# A nanobody against Facklamia holo-[acyl-carrier-protein] synthase

The surface that this nanobody covers on Facklamia holo-[acyl-carrier-protein] synthase is made of helices, a short piece of strand and a glycine-containing loop. Phenylalanines and aliphatic side chains lie there among lysines and arginines. All structures and effects on binding described here are computed, and none is measured.

Target sequence: MEIGIDIVEIDRIAKALDRHKAFPNKILSDQELRVFDKYPFQRQLIYLAGRFSAKEAYAKAIGKGIGRLRFTDLTILNDPMGRPKLVEGPIVEAVKISISHSHAYATAMVVIDCEQEIIDQAYLKFINQS

Starting binder: DVQLVESGGGLVQPGGSLRLSCAASGRDVSDGPMGWFRQAPGKEREFVVAIGILDDTKDAVSLEGRFTISRDNAKNTVYLQINSLRPEDTAVYYCASSESSFLIGGNNEESMDYWGQGTLVTVSS

Modelled complex:
């Protein structure tokens, strides 16, 4: 079992978005962009910060040697109850995600509840297919 | 073709400052993490400092904050500012780039995909 956590200042996300209009395209997959595009700006900012922190947490949980993993390789969508679920990535099974925010910060925690060998094999398969 | 070309190395006196440049082609410096590494004579290449996609930075704790990385997207260039130079800072300095979006595992050289040829910094005693 591996775990990752990340916290990001929402203001840093806002500044990145202000300086580079294509910034969401660097972070969000196409499926996530379709959700993002429907939100008003303040909601877009929170969504982007939450997805950024969750993807950072996922990468930390996989650990070193993640090679060519990109933010856009990961897709996190909400289930009908509003809970975040990873639906695309090197390993999707056994992944649990929690995302929270305040006015100033977004934070996320990722647990990959499987054997390290399975995580390593899934990751190696991913980088070899690139 | 991705190319990284370092420049700005040279001979400096202890306590001095130096700014190195890393000009990139074939890849935008904003597409992923960029980092600086160095290799002193007879030693292994070691991590110095890196900059991530949100302009967050991470430096080697042993270097006491004397090394600062910055990025100029318009010039497609990354800089290393070296302050309070010491004789032990004498090394070949390398710029590196990763295809990953993430800086993981303390920014080790195994995660870097592209390397420059390096620029020599010599600190006299």
């Amino acid at each position: 079992m591996e775990i990752g956590i990340d916290i990001v200042e929402i203001d840093r996300i806002a500044k990145a978005l202000d300086r580079h209009k294509a910034f969401p395209n660097k972070i969000l997959s196409d499926q996530e962009l379709r959700v993002f595009d429907k939100y008003p700006f303040q909601r877009q900012l929170i969504y982007l910060a939450g997805r950024f922190s969750a993807k950072e947490a996922y990468a930390k949980a996989i650990g070193k040697g993640i090679g060519r993993l990109r933010f856009t390789d990961l897709t996190i969508l909400n289930d009908p109850m509003g809970r975040p679920k990873l639906v695309e990535g090197p390993i999707v099974e056994a992944v649990k995600i929690s995302i929270s925010h305040s006015h100033a910060y977004a934070t996320a925690m990722v647990v990959i509840d499987c054997e390290q060998e399975i995580i390593d094999q899934a990751y190696l398969k991913f980088i070899n297919q690139s | 073709d991705v190319q990284l070309v370092e420049s700005g190395g040279g001979l400096v006196q202890p306590g001095g400052s130096l700014r190195l440049s890393c000009a990139a082609s074939g890849r935008d410096v904003s597409d992923g993490p960029m980092g600086w590494f160095r290799q002193a004579p007879g030693k292994e290449r070691e991590f110095v400092v890196a900059i991530g996609i949100l302009d967050d930075t991470k430096d080697a704790v042993s270097l006491e904050g004397r090394f600062t990385i910055s990025r100029d997207n318009a010039k497609n260039t990354v800089y290393l500012q070296i302050n309070s130079l010491r004789p032990e800072d004498t090394a070949v300095y390398y710029c590196a780039s990763s295809e990953s979006s993430f800086l993981i595992g303390g920014n080790n050289e195994e995660s870097m995909d592209y390397w420059g040829q390096g620029t020599l910094v010599t600190v006299s005693s």

Numbering is sequential along each chain and follows no antibody scheme. At the start, the binder's CDR1 forms a salt bridge from D31 to target K26, CDR2 lies against target F23 and F52, and CDR3 follows the target loop toward F71. Each trial alters the best design so far, called the parent.

## Trial 1: D56→Y

Binder D56, in CDR2, only grazes target R12. The D56→Y variant is predicted to bind more avidly than the parent and takes its place. The tyrosine rests against target V8 and R12 and hydrogen-bonds to the E9 backbone, while binder S30 gains a hydrogen bond to target K26. The longer side chain probably helps by bringing both a ring and a hydroxyl to the strand.

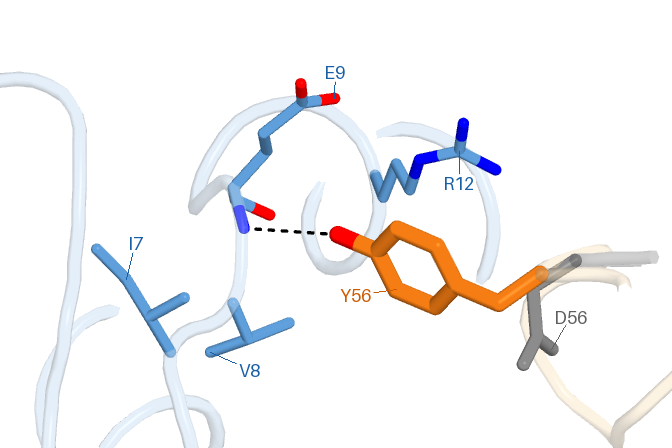
D56→Y, with the old side chain in gray, the new one in orange and target V8, E9 and R12 in blue. Only one of the repeated predictions is pictured each time, with dashes for its possible hydrogen bonds; some don't hold up in repeat predictions, and the text doesn't count them.

## Trial 2: I53→L

Binder I53 sits against target F52 and F71. The model suggests that I53→L has little effect on recognition, so the parent stays. Leucine keeps only the F71 contact, and rearranging the same nonpolar bulk appears to offer no advantage.

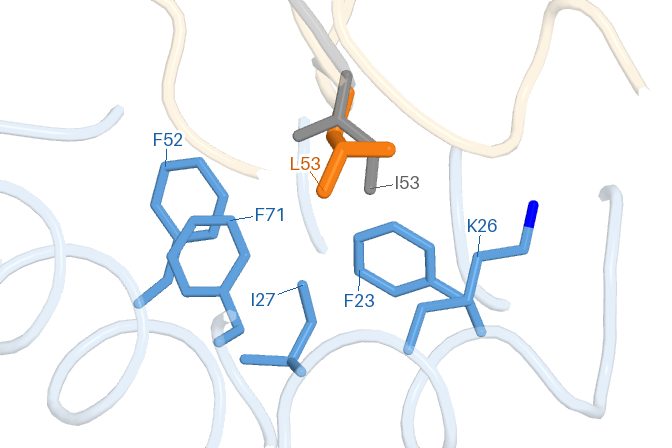
I53→L beside target F23, F52 and F71.

## Trial 3: L54→H

Binder L54 nestles among target I13, F23 and F52, and its backbone hydrogen-bonds to target R12. For the L54→H variant, predicted binding deteriorates sharply, and the change is dropped. No reliable pose emerges, but a polar imidazole plausibly makes a poor substitute for leucine among these nonpolar side chains.

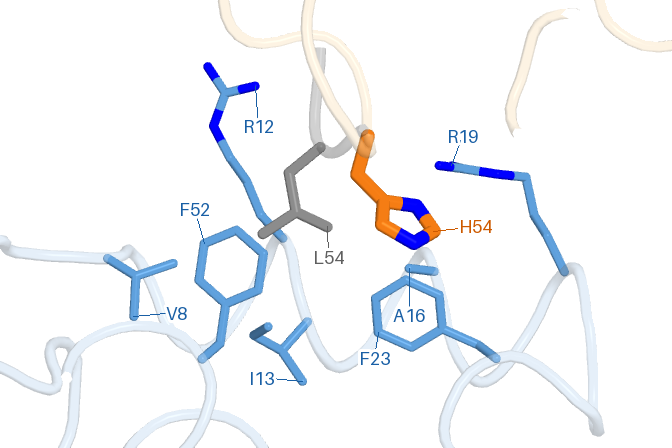
L54→H laid onto the parent's pose, with target R12, I13, F23 and F52.

## Trial 4: S98→H and S100→Q

In CDR3, binder S98 brushes target G67, and S100 hydrogen-bonds to the backbone of target L69. With S98→H and S100→Q, predicted binding moves downward, and the parent stands.

Histidine remains marginal, while glutamine trades the hydrogen bond for contact with target R70. Binder S101 also loses its backbone bond to target L69. A looser hold on this loop may be the cost, though neither change is tested alone.

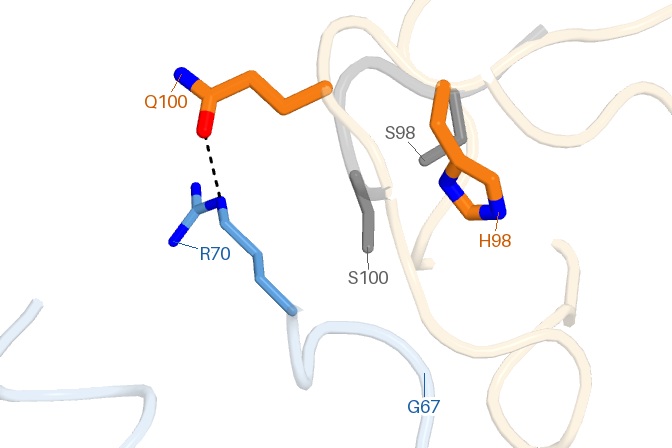
S98→H and S100→Q near target G67 and R70, with the parent laid onto the new pose.

## Trial 5: E99→I, S100→T and F102→Y

Binder E99 skims target R68 and R70, and S100 bonds to the target L69 backbone. Binder F102 is surrounded by target K55, E56, A59, I66, L69, R70 and F71. Following the three changes, modelled binding is reduced, and none is kept.

The binder shifts, leaving I99 just within reach of target K26 and T100 against target R70. Y102 gives up the helix contacts and lies along target G67, R68 and R70. Its hydroxyl may be hard to accommodate in the old pocket, although the other changes could contribute.

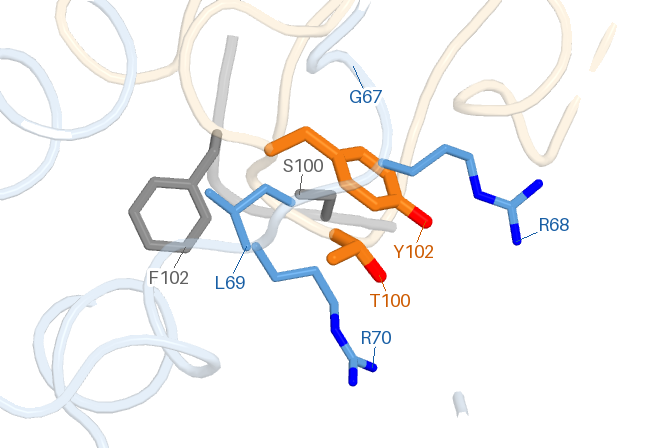
F102→Y and S100→T with target G67 to R70, the parent laid onto the new pose.

## Trial 6: F102→L

Binder F102 fills the pocket between the target's E56 helix and L69 loop. Once F102→L is introduced, the nanobody becomes a weaker binder in the model, so phenylalanine stays. Leucine touches target E56, L69 and F71 but misses K55, A59, I66 and R70. In this parent it seems to underfill the space, despite a new bond from the binder's L103 backbone to target E56.

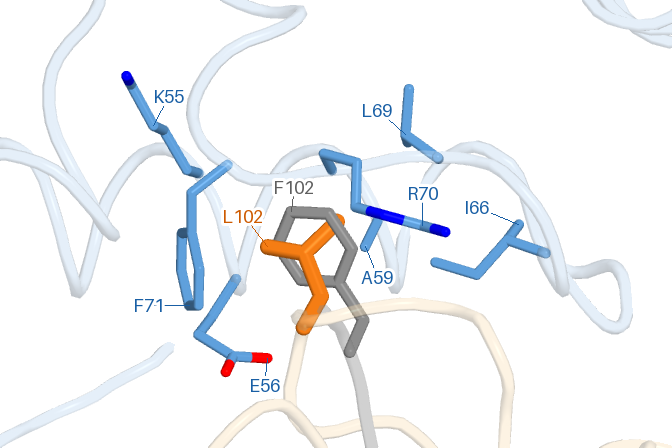
F102→L among target K55, E56, A59, L69 and F71.

## Trial 7: L54→N and F102→T

Binder L54 occupies the patch around target I13 and F52, and F102 the pocket around target A59 and L69. The variant with L54→N and F102→T is expected to bind far less avidly than the parent and is discarded. The model cannot place it with confidence. Smaller, polar residues presumably give up hydrophobic burial at both sites, in unknown shares.

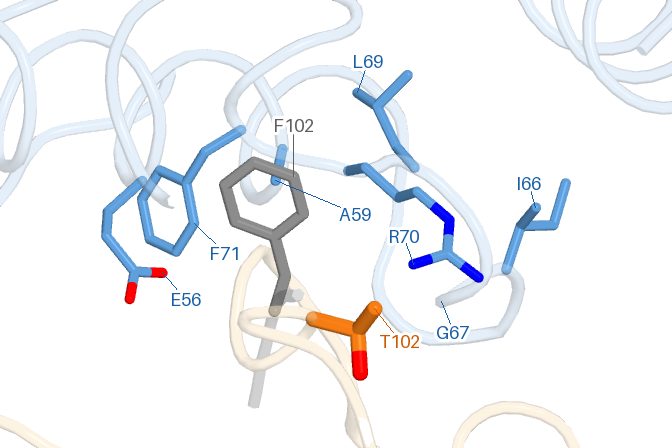
F102→T with target E56, A59, I66, L69 and F71.

## Trial 8: Y56→L and E99→Y

Binder Y56 engages target V8, R12 and the E9 backbone, whereas E99 hardly reaches target R68 and R70. The model suggests that Y56→L with E99→Y greatly hinders recognition, and the parent remains.

In a shifted pose, L56 retains only target R12, and Y99 leans on target R68. Losing the strand contacts is a likely cause, in keeping with trial 1, but Y99 may share the responsibility.

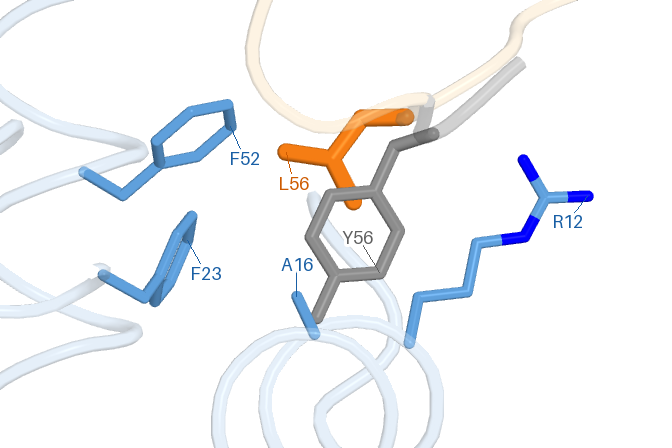
Y56→L with target R12, A16, F23 and F52, the parent laid onto the new pose.

## Trial 9: S98→A and S100→R

Binder S98 lies at the edge of target G67, and S100 holds the backbone of target L69. With S98→A and S100→R, binding probably deteriorates, according to the model, and both serines stay.

Alanine makes no lasting contact. Arginine bonds to the target R68 backbone but lies against the positive side chains of R68 and R70, and binder S101 loses its backbone bond to target L69. Both charge repulsion and the disturbed loop pairing may count against it.

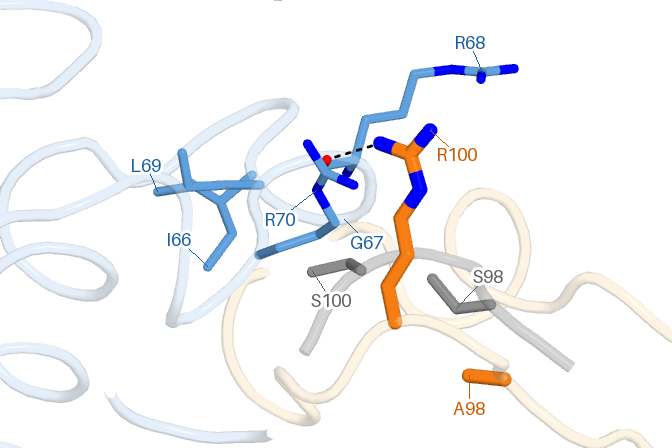
S98→A and S100→R beside target G67, R68, L69 and R70.

## Trial 10: I53→F and S100→N

Binder I53 touches target F52 and F71, while S100 bonds to the target L69 backbone. For I53→F with S100→N, the predicted direction of binding is upward, and the variant becomes the parent.

F53 keeps its old partners and adds target F23, K26 and I27. N100 contacts target K26 and R70, hydrogen-bonds to T72 and the K26 backbone, and pairs its own backbone with that of target F71. Binder S101 again loses its bond to target L69, but fuller aromatic packing and the new polar network plausibly compensate. The two contributions cannot be separated.

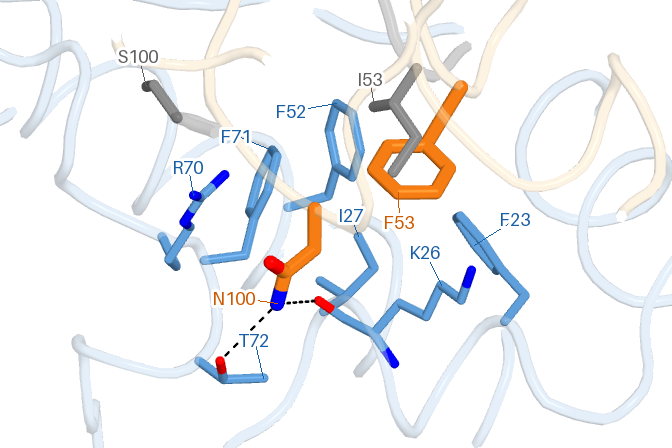
I53→F and S100→N among target F23, K26, F52, F71 and T72.

## Trial 11: D55→T and F102→Y

Binder D55 makes glancing contact with target R12, and F102 sits in its pocket, which now includes target L74. Following D55→T and F102→Y, computed binding is greatly reduced, and neither is retained.

T55 hydrogen-bonds to target R12, but the pose moves and binder Y56 loses its hold on target E9 and R12. Y102 turns to target R68 and R70. As in trial 5, this suggests that the pocket accepts a hydroxyl poorly, though tyrosine again has a companion change.

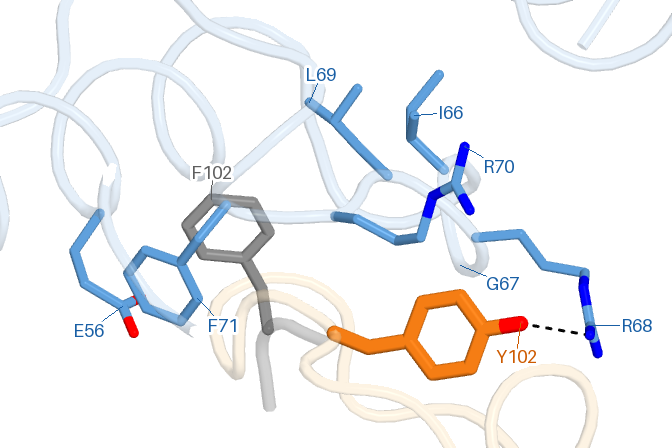
F102→Y with target E56, R68, L69, R70 and F71.

## Trial 12: L103→F

Binder L103 has no stable contact with the target. With L103→F, the nanobody is predicted to be neither a tighter nor a weaker binder, and the parent is unchanged. The backbones of binder F103 and I104 now hydrogen-bond to target E56. The ring itself finds no partner, and the contacts do not explain why these bonds bring no gain.

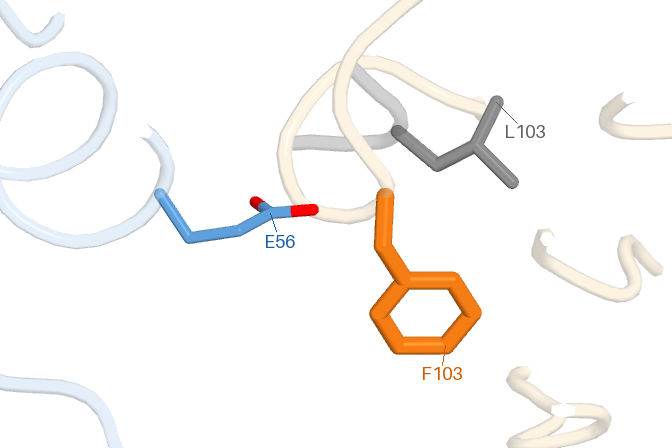
L103→F beside target E56.

## Trial 13: F102→L, I104→A and G106→I

Binder F102 occupies the pocket, I104 rests on target A59 and K60, and G106 makes no persistent contact. The variant with all three changes is expected to bind more avidly than the parent and replaces it.

L102 keeps all of phenylalanine's partners except target L74. A104 still touches target A59 and K60, and both its backbone and that of binder L103 bond to target E56. I106 finds no steady partner, while binder N108 meets target G67. Leucine alone lowers predicted binding in trial 6, so context seems to matter: perhaps a smaller residue at 104 lets CDR3 settle closer.

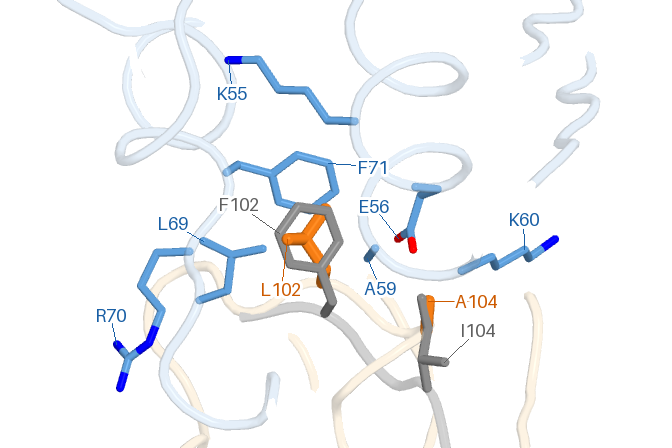
F102→L and I104→A with target K55, E56, A59, K60 and L69.

## Trial 14: L103→F and N107→D

Binder L103 now bonds to target E56 through its backbone, while N107 has no regular partner. The model suggests that L103→F with N107→D enhances recognition, and both are carried forward.

F103 keeps the backbone bond, and D107 remains unengaged. Binder S101 regains packing against target R70, while L102 and A104 lose target A59. These contacts leave the gain unexplained. Added negative charge may suit this basic surface, but the neutral result for L103→F comes from another parent and does not isolate the aspartate.

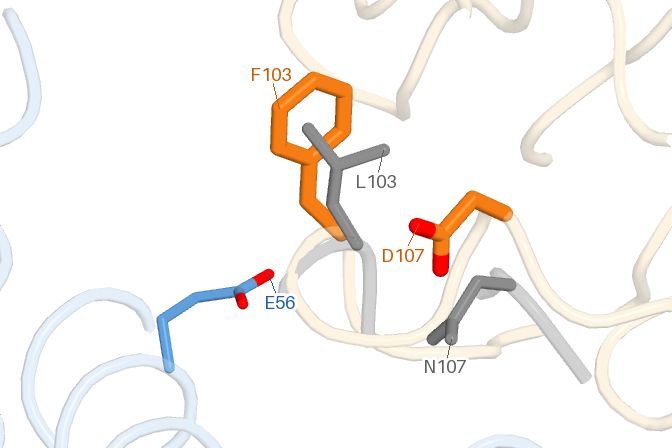
L103→F and N107→D with target E56.

## Trial 15: S101→I and L102→Y

Binder S101 lies against target R70 and hydrogen-bonds to it, and L102 contacts target K55, E56, L69, R70 and F71. For S101→I with L102→Y, predicted binding deteriorates severely, and the pair is set aside.

I101 moves to target K26, I27 and F71, and binder D31 loses contacts with target H20 and K26. This time tyrosine stays in the pocket and adds target A59 and I66. A buried hydroxyl or the lost serine bond could outweigh that extra packing.

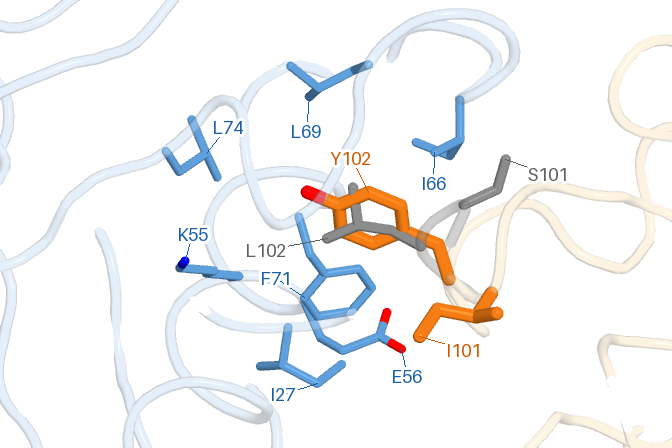
S101→I and L102→Y among target I27, K55, E56, L69 and F71.

## Trial 16: D28→K

Binder D28, in CDR1, rests against target H20. With D28→K, predicted binding moves in neither direction, and aspartate stays. Lysine makes no sustained contact. Since even a charge reversal is tolerated, this position appears peripheral.

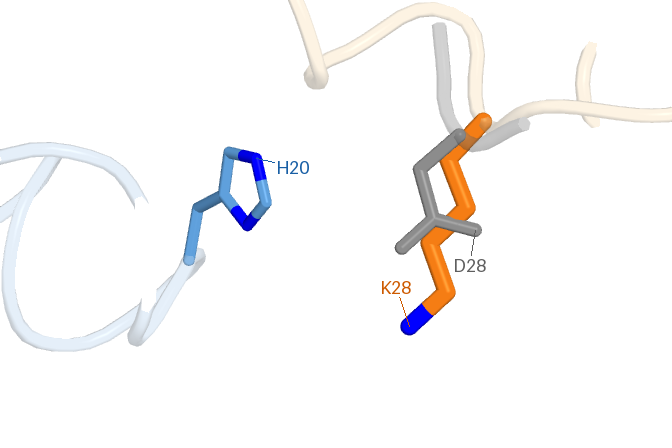
D28→K near target H20.

## Trial 17: L102→P and N108→L

Binder L102 spans the pocket from target K55 to F71, and N108 lies on target G67. Following L102→P and N108→L, modelled binding is much reduced, and the parent is kept.

Proline touches target A59, L69, R70 and F71 but loses K55 and E56, while L108 only brushes target I66 and G67. Binder S101 and E110 lose contacts with target R70. Proline's short reach and constrained backbone may distort CDR3, although L108 could also play a part.

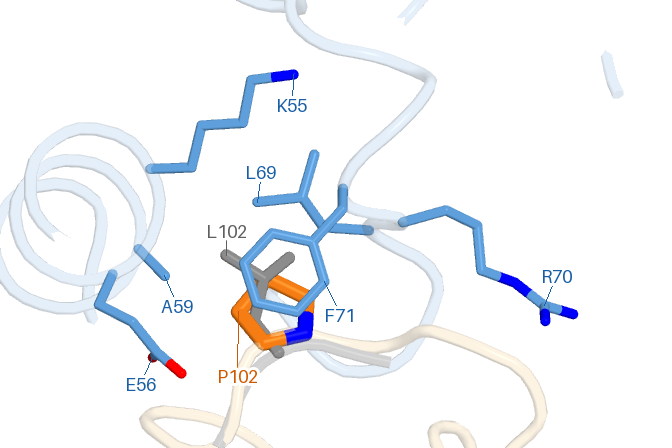
L102→P with target K55, E56, A59, L69 and F71.

## Trial 18: E99→G

Binder E99 forms a salt bridge with target K26 in this parent. Once E99→G is introduced, the nanobody is predicted to bind about as tightly as before, and the change is not adopted. Glycine scarcely reaches target K26, and the backbone of binder F53 gains a bond to target R19. The bridge may be worth little, or the new bond may offset its loss.

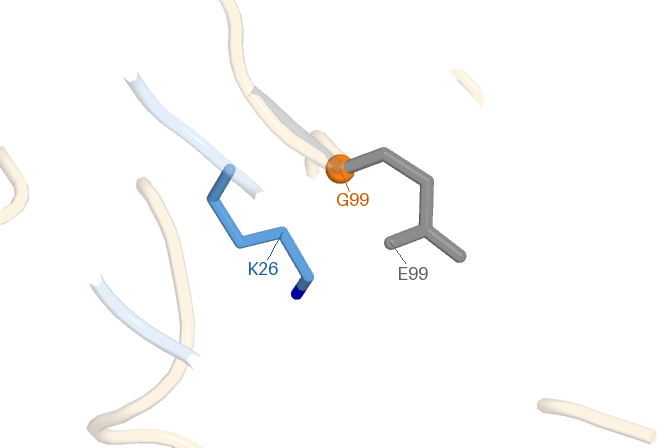
E99→G beside target K26.

## The resulting design

The best design is the variant from trial 14. It carries I53→F, D56→Y, S100→N, F102→L, L103→F, I104→A, G106→I and N107→D. It is predicted to bind far better than the starting nanobody, through a confidently modelled interface.

Final binder: DVQLVESGGGLVQPGGSLRLSCAASGRDVSDGPMGWFRQAPGKEREFVVAIGFLDYTKDAVSLEGRFTISRDNAKNTVYLQINSLRPEDTAVYYCASSENSLFAGIDNEESMDYWGQGTLVTVSS

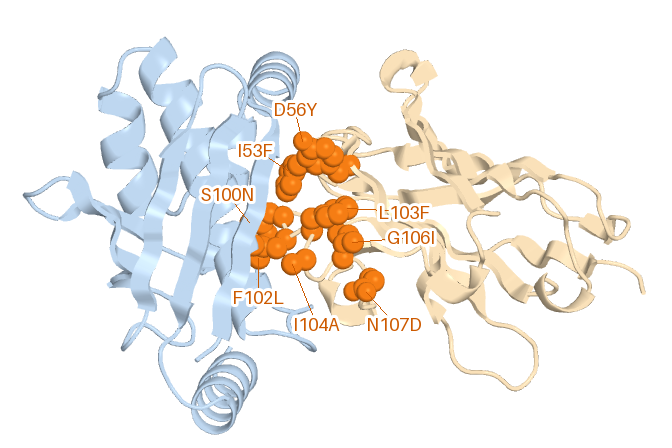
The final complex, with the target in pale blue, the binder in pale orange and side chains that differ from the start as orange spheres.

## What this target wants from a binder

In CDR2, the predictions favor nonpolar side chains at 53 and 54: phenylalanine among target F23, F52 and F71, and leucine beside target I13. They also favor tyrosine at 56, reaching the target's strand, which is the only gain traced to a single change.

In CDR3, they favor compact hydrogen-bonding residues at 100 and 101, asparagine and serine, facing target R70 to T72. Position 102 calls for a hydrophobic side chain, phenylalanine or leucine according to its neighbors. Leucine fares well in a loop that has alanine at 104 and offers its backbone to target E56. Binder acids at 31, 55, 99 and 113 pair with target K26, R19 and R70, although E99, like the peripheral D28, appears replaceable.

The predictions argue against polar residues at 54, against tyrosine, threonine or proline at 102, and against arginine at 100 beside target R68 and R70. Apart from histidine at 54, these cautions rest on combined changes.